The target was a DUF1491 domain-containing protein.

Target sequence: MLLSTDIWVAALIRRAELGGAFATVARKGDARAGAVLVKAVDRREGTARLFSEATRGDGERFWMQPVRSTFEPDLDAYAERAARIDPDIWVVEIEDRDGRHFLTEPVES

Starting nanobody, numbered sequentially rather than by an antibody scheme: QVQLQESGGGLVQAGGSLRLSCAASGFTGPDDGDGWYRQAPGKEREFVANIDYDDGTYYADSVKGRFTISRDNAKNTVYLQMNSLKPEDTAVYYCARLTLTRRGHKLYWGQGTQVTVSS

All structures and binding outcomes described here were predicted by a model, and none was measured.

The mutation Y58V, in the binder's CDR2, sent computed binding down. The tyrosine had rested against target R68 and S69 and hydrogen-bonded to the S69 backbone. Valine has neither the reach nor the hydroxyl, a likely cause, although the mutant could not be placed reliably on the target.

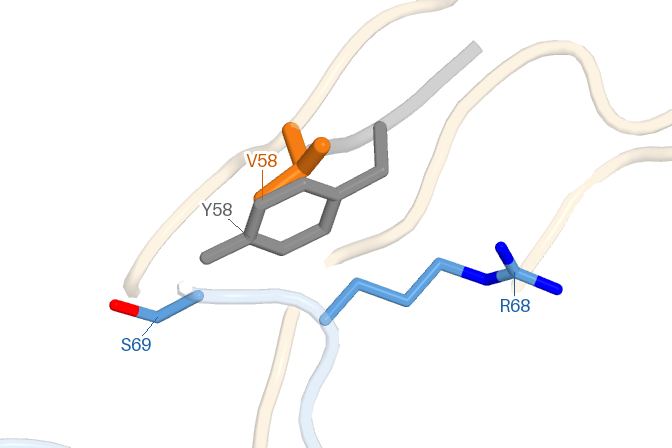
Y58V beside target R68 and S69, with the old side chain gray, the new one orange and target residues blue. The close-ups each come from a single predicted structure, whose polar contacts are dashed; the text counts only contacts that most of the models share.

With P30G in CDR1 and L100F in CDR3, computed binding went down sharply. Both original residues had touched target I85, and L100 also met A82 on the same helix. No dependable pose emerged. Glycine may have loosened its loop, or phenylalanine may have crowded the helix.

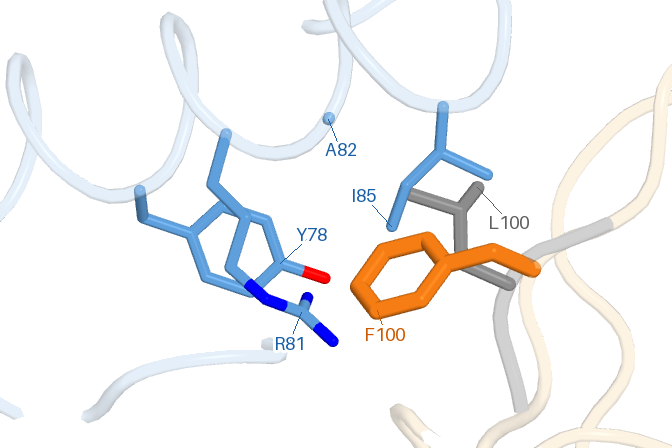
L100F with target Y78, R81, A82 and I85.

T101S and H105Y, both in CDR3, brought computed binding up, and this mutant became the parent. Y105 gave up histidine's hydrogen bonds to target S52 and the T55 backbone, kept the one to Y78, and reached L37 and I89. Binder S101 stayed peripheral, while D52 and L107 gained contact with target V67 and M64, respectively. The added nonpolar packing may have helped, but neither mutation was tested alone.

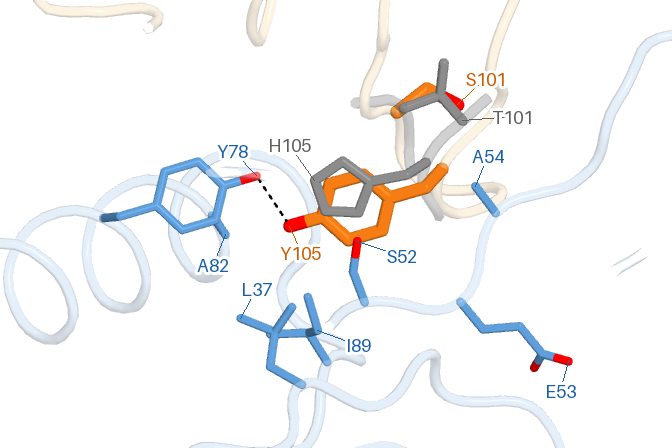
H105Y and T101S with target L37, S52, Y78 and I89.

Computed binding went down with Y105I and L107Y. Isoleucine only grazed the tyrosine's site and lost the hydrogen bond to target Y78. Y107 still lay against target F62 and M64, but without the backbone bond to T55. In CDR1, P30 and D32 also lost their hold on target I85 and Y78, respectively.

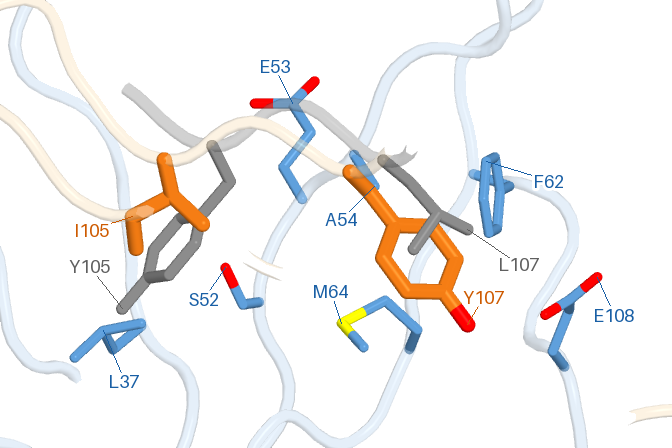
Y105I and L107Y with target L37, S52, F62 and M64.

Pairing Y105I with G104H drove computed binding far down. Binder G104 had lain just within reach of target A35 and D86. A side chain there may have strained CDR3 and compounded the loss of the Y105 ring, but there was no reliable pose to confirm this.

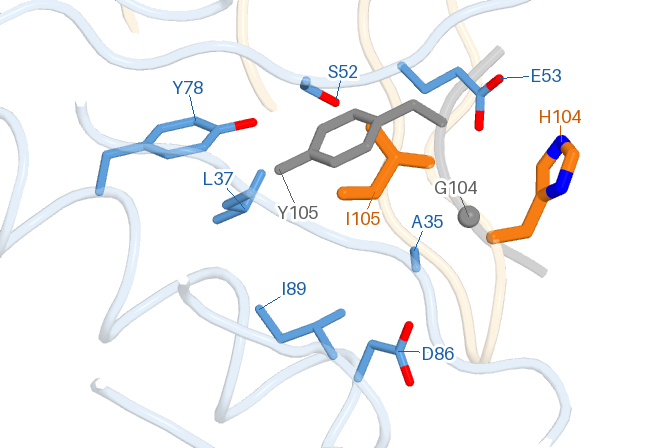
Y105I and G104H with target A35, L37, Y78 and D86.

D54R in CDR2 moved computed binding up and was carried forward. Aspartate had made no lasting contact, and arginine merely brushed target A77, so contacts did not explain the gain. A positive charge may have suited the neighborhood of target D74 better than a negative one.

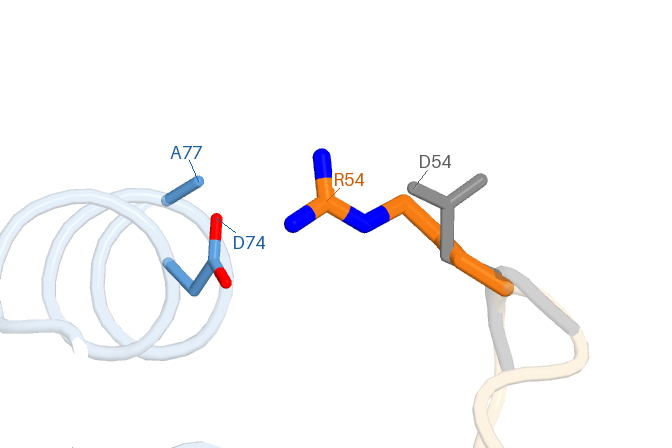
D54R with target D74 and A77.

When D52E and Y58D were combined, computed binding went down steeply. Binder D52 and Y58 had covered the target loop from V67 to S69. The mutant's placement was uncertain, but the result agreed with Y58V in suggesting that this loop favored the tyrosine ring.

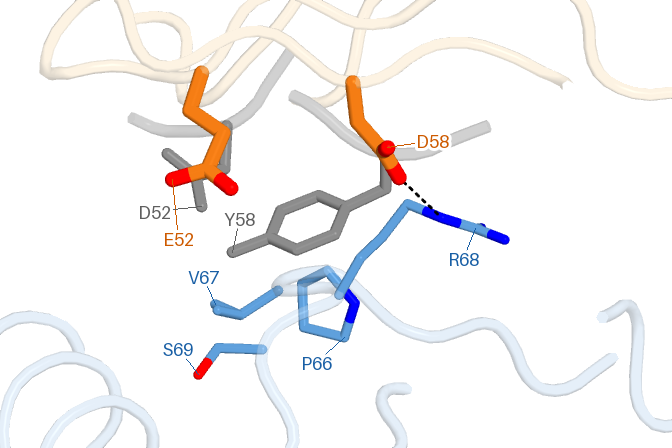
Y58D and D52E with target V67, R68 and S69.

The mutant carrying L100M and Y105D went far down in computed binding. Methionine kept the contacts with target A82 and I85 and added Y78. D105 hydrogen-bonded to target S52 and Y78 and to the E53 and T55 backbone, but the ring's packing was gone. Those bonds probably could not repay the cost of partly burying a charge.

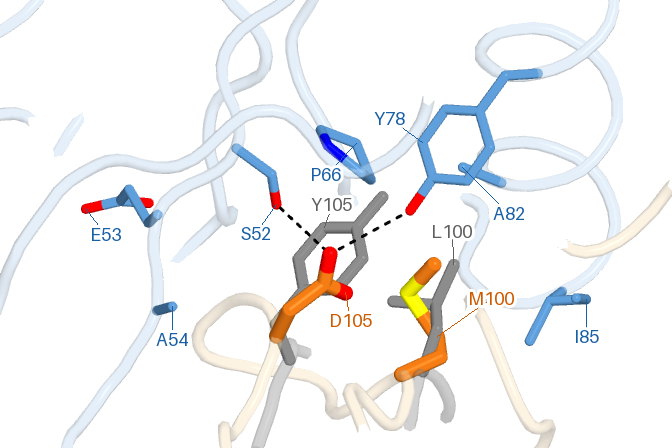
Y105D and L100M with target S52, E53, Y78, A82 and I85.

Together, Y53A, R102N and L107I took computed binding down by a wide margin. In the parent, Y53 had bridged target V67, Y78 and R81, R102 had met P87, and L107 had covered A54, F62 and M64. Removing the bridging ring was a plausible cause, though the mutations were not separated and no trustworthy pose resulted.

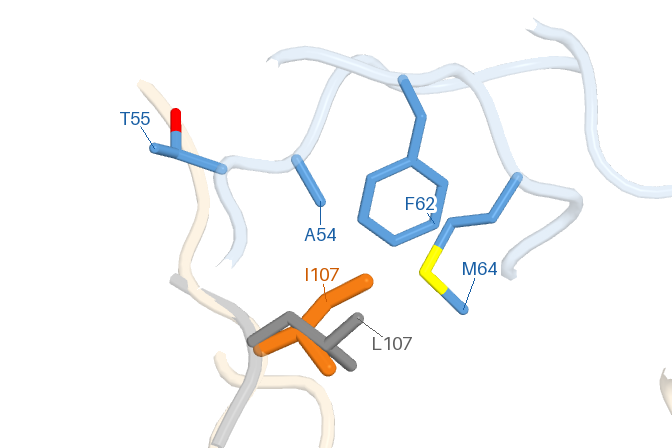
L107I laid onto the parent's pose, with target A54, T55, F62 and M64.

D32V alone sent computed binding down sharply. In CDR1, the aspartate had formed a salt bridge with target R81 and a hydrogen bond to Y78. Valine can make neither, and the mutant had no well-defined pose, suggesting that this parent depended on those polar contacts.

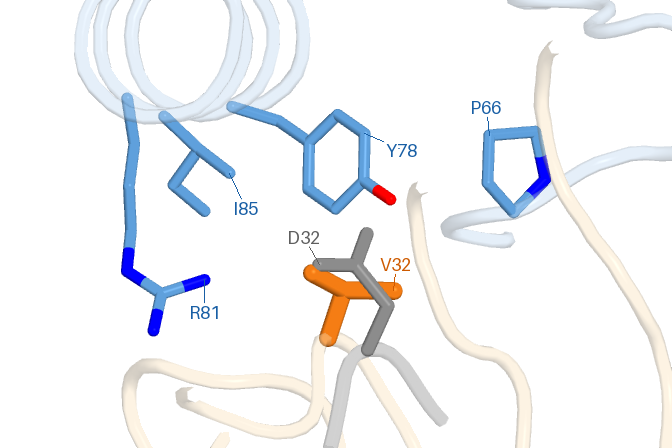
D32V with target P66, Y78, R81 and I85.

After Y58E and L98W, computed binding went far down. Binder L98, in CDR3, had fitted against target M64 and P66, where tryptophan may have been too large, and position 58 again lost its ring. The predicted complex was too uncertain to distinguish these explanations.

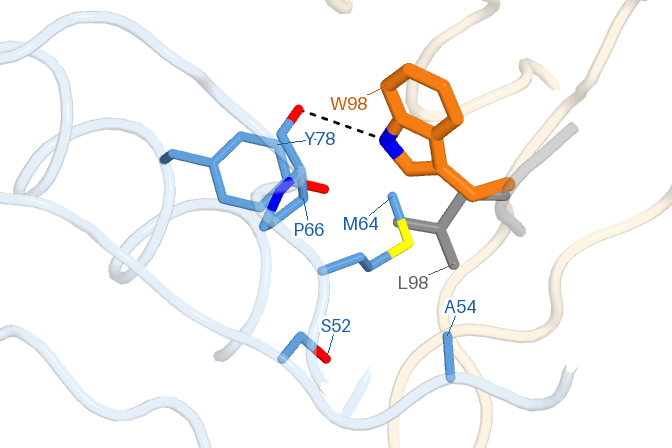
L98W with target M64, P66 and Y78.

D31V left computed binding essentially unchanged, and the parent was retained. Aspartate and valine each only skimmed target R81, so this CDR1 side chain appeared to contribute little.

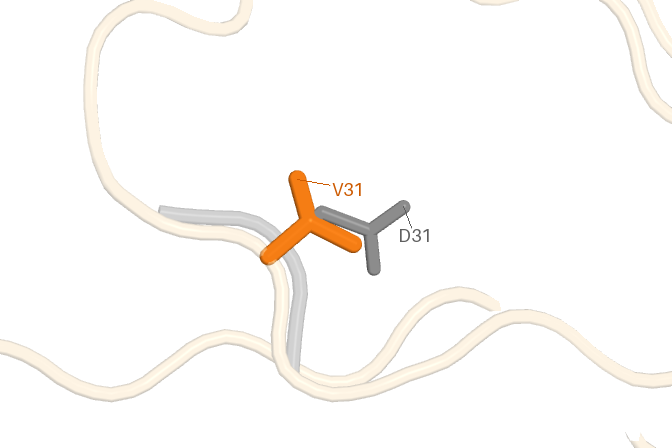
D31V, with no target residue near enough to be drawn.

Computed binding went down steeply with D52K and L98F. The original residues had lain along target M64, P66 and V67, and the mutant could not be positioned with confidence. Either the charge reversal or, as with L98W, a bulky aromatic group could have spoiled the fit.

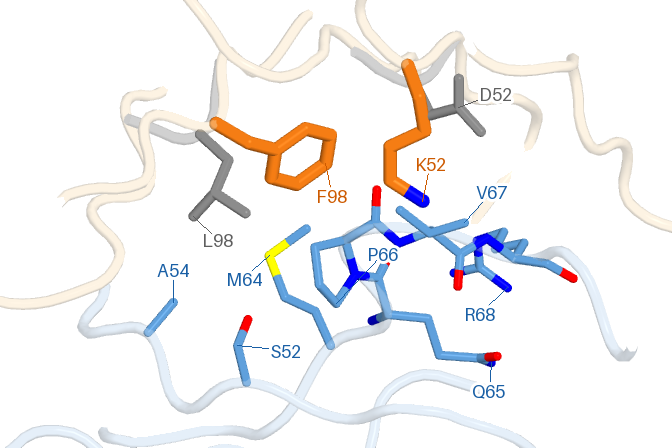
D52K and L98F laid onto the parent's pose, with target M64, P66 and V67.

R102H with Y105M brought computed binding down. H102 let go of target P87, and M105 kept contact with target S52 and Y78 but lost L37, I89 and the hydrogen bond. Binder L107 also came away from target M64. Nonpolar bulk alone seemed insufficient at position 105.

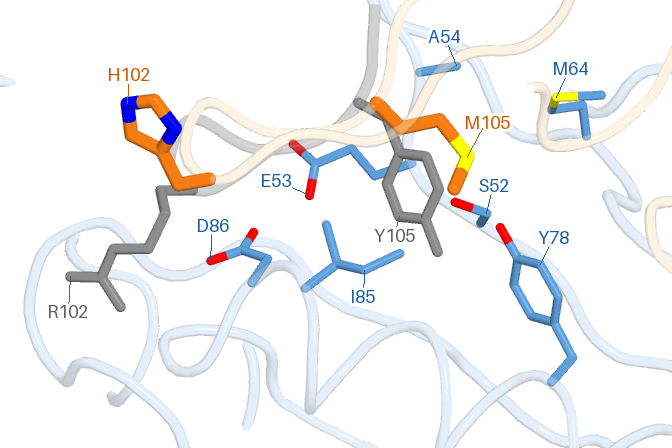
Y105M and R102H with target S52, Y78, I85 and D86.

For Y53T combined with L100V, computed binding went far down. The binder adopted a different pose, in which T53 had no stable partner and V100 met target L3 and A11 instead of A82 and I85. The larger side chains had presumably helped hold the original orientation.

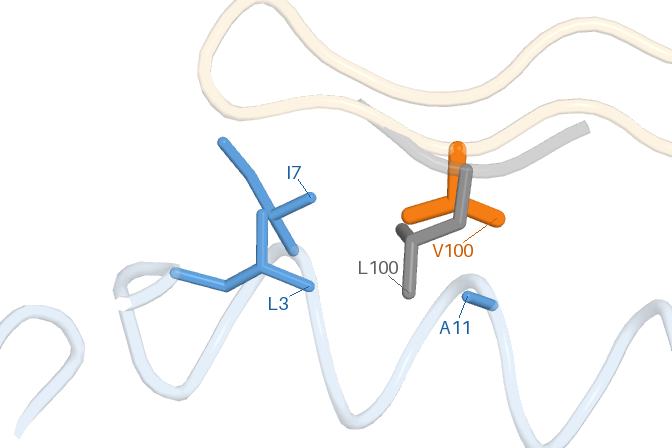
L100V with target L3, I7 and A11, with the parent laid onto the new pose.

D32A, R54K and Y105H sent computed binding up, giving a new parent. A32 still touched target Y78 but lost aspartate's polar bonds, and K54 made no persistent contact. The restored H105 hydrogen-bonded to target S52 and Y78, and both it and binder L107 regained backbone bonds with T55. The backbone of binder D31 also bonded to target R81. This network may have outweighed the losses, which included some packing against target L37, M64, V67 and I89.

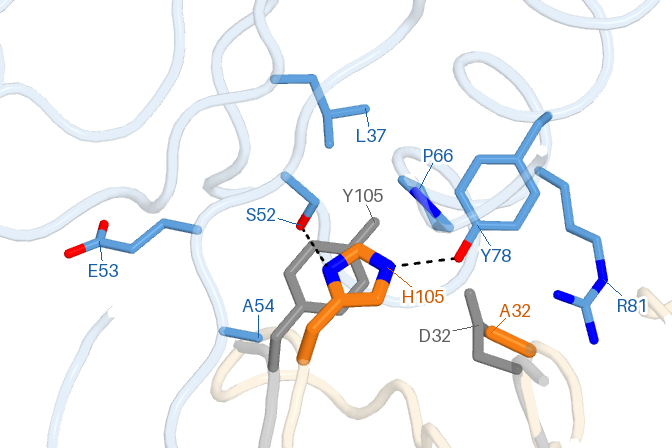
Y105H and D32A with target S52, A54, Y78 and R81.

With D31V and A32V, computed binding went up, and both mutations were kept. V31 lost the backbone bond to target R81, but V32 reached P66 as well as Y78. Binder H105 also gained contact with target P66, while R102 left P87. Fuller packing around P66 was a plausible reason. Valine at 32 had been very costly earlier, but there it replaced aspartate in a parent with Y105, and here alanine in a parent with H105.

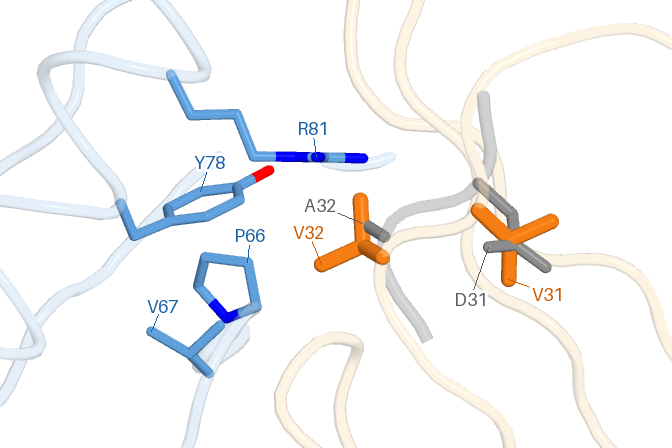
A32V and D31V with target P66, V67, Y78 and R81.

N50W in CDR2 and K106Y in CDR3 moved computed binding down. W50 kept asparagine's contact with target R68 and added M64 and a bond to the P66 backbone, while Y106 spread over target T55 to G57. Binder Y37 gained target E108, and H105 lost P66. The broader interface did not readily explain the decline.

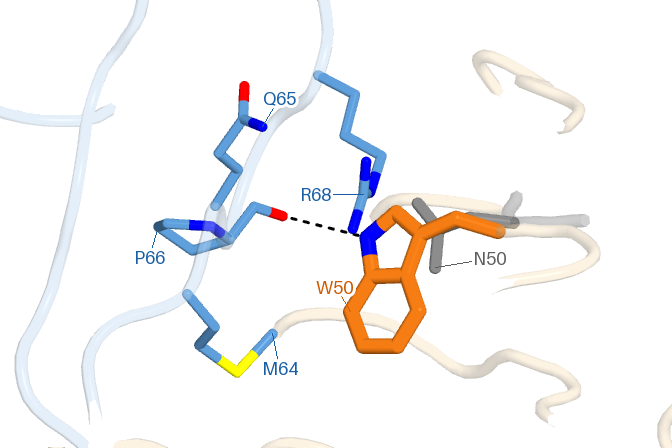
N50W with target M64, Q65, P66 and R68.

The best design overall was the parent produced by D31V and A32V. It differed from the start by D31V, D32V, D54K and T101S, and its computed binding was far higher. Its confidently predicted interface also included a salt bridge from binder R102 to target D88, and framework contacts from F47 and W109 to target R68 and R56, respectively.

Final sequence: QVQLQESGGGLVQAGGSLRLSCAASGFTGPVVGDGWYRQAPGKEREFVANIDYKDGTYYADSVKGRFTISRDNAKNTVYLQMNSLKPEDTAVYYCARLTLSRRGHKLYWGQGTQVTVSS

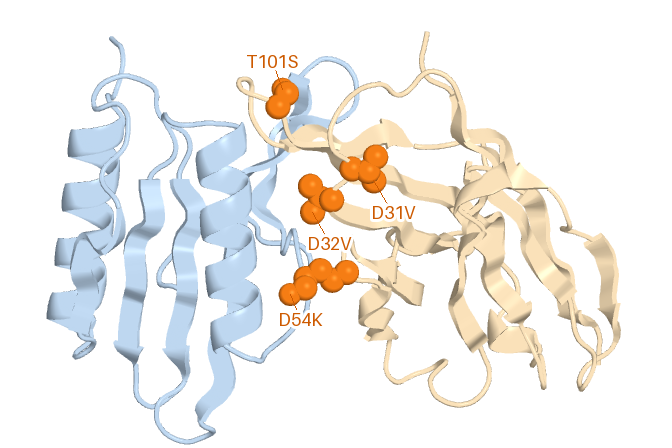
The final complex, with the target pale blue, the binder pale orange and side chains that differ from the start as orange spheres.

For this target, the predictions favored a binder with tyrosines at 53 and 58, the first spanning target V67, Y78 and R81 and the second lying along R68 and S69. They favored leucines at 98, 100 and 107, against target M64 and P66, A82 and I85, and F62, respectively, although these were only changed alongside other positions. Binder position 105 did best with a ring able to hydrogen-bond to target Y78, and position 32 seemed to depend on its surroundings: aspartate served alongside Y105, and valine alongside H105. At binder position 54, a positive residue was preferred to aspartate. The predictions argued against mutants that removed the CDR2 tyrosine rings, put aromatic bulk at 50, 98 or 100, or placed an acidic or aliphatic side chain at 105.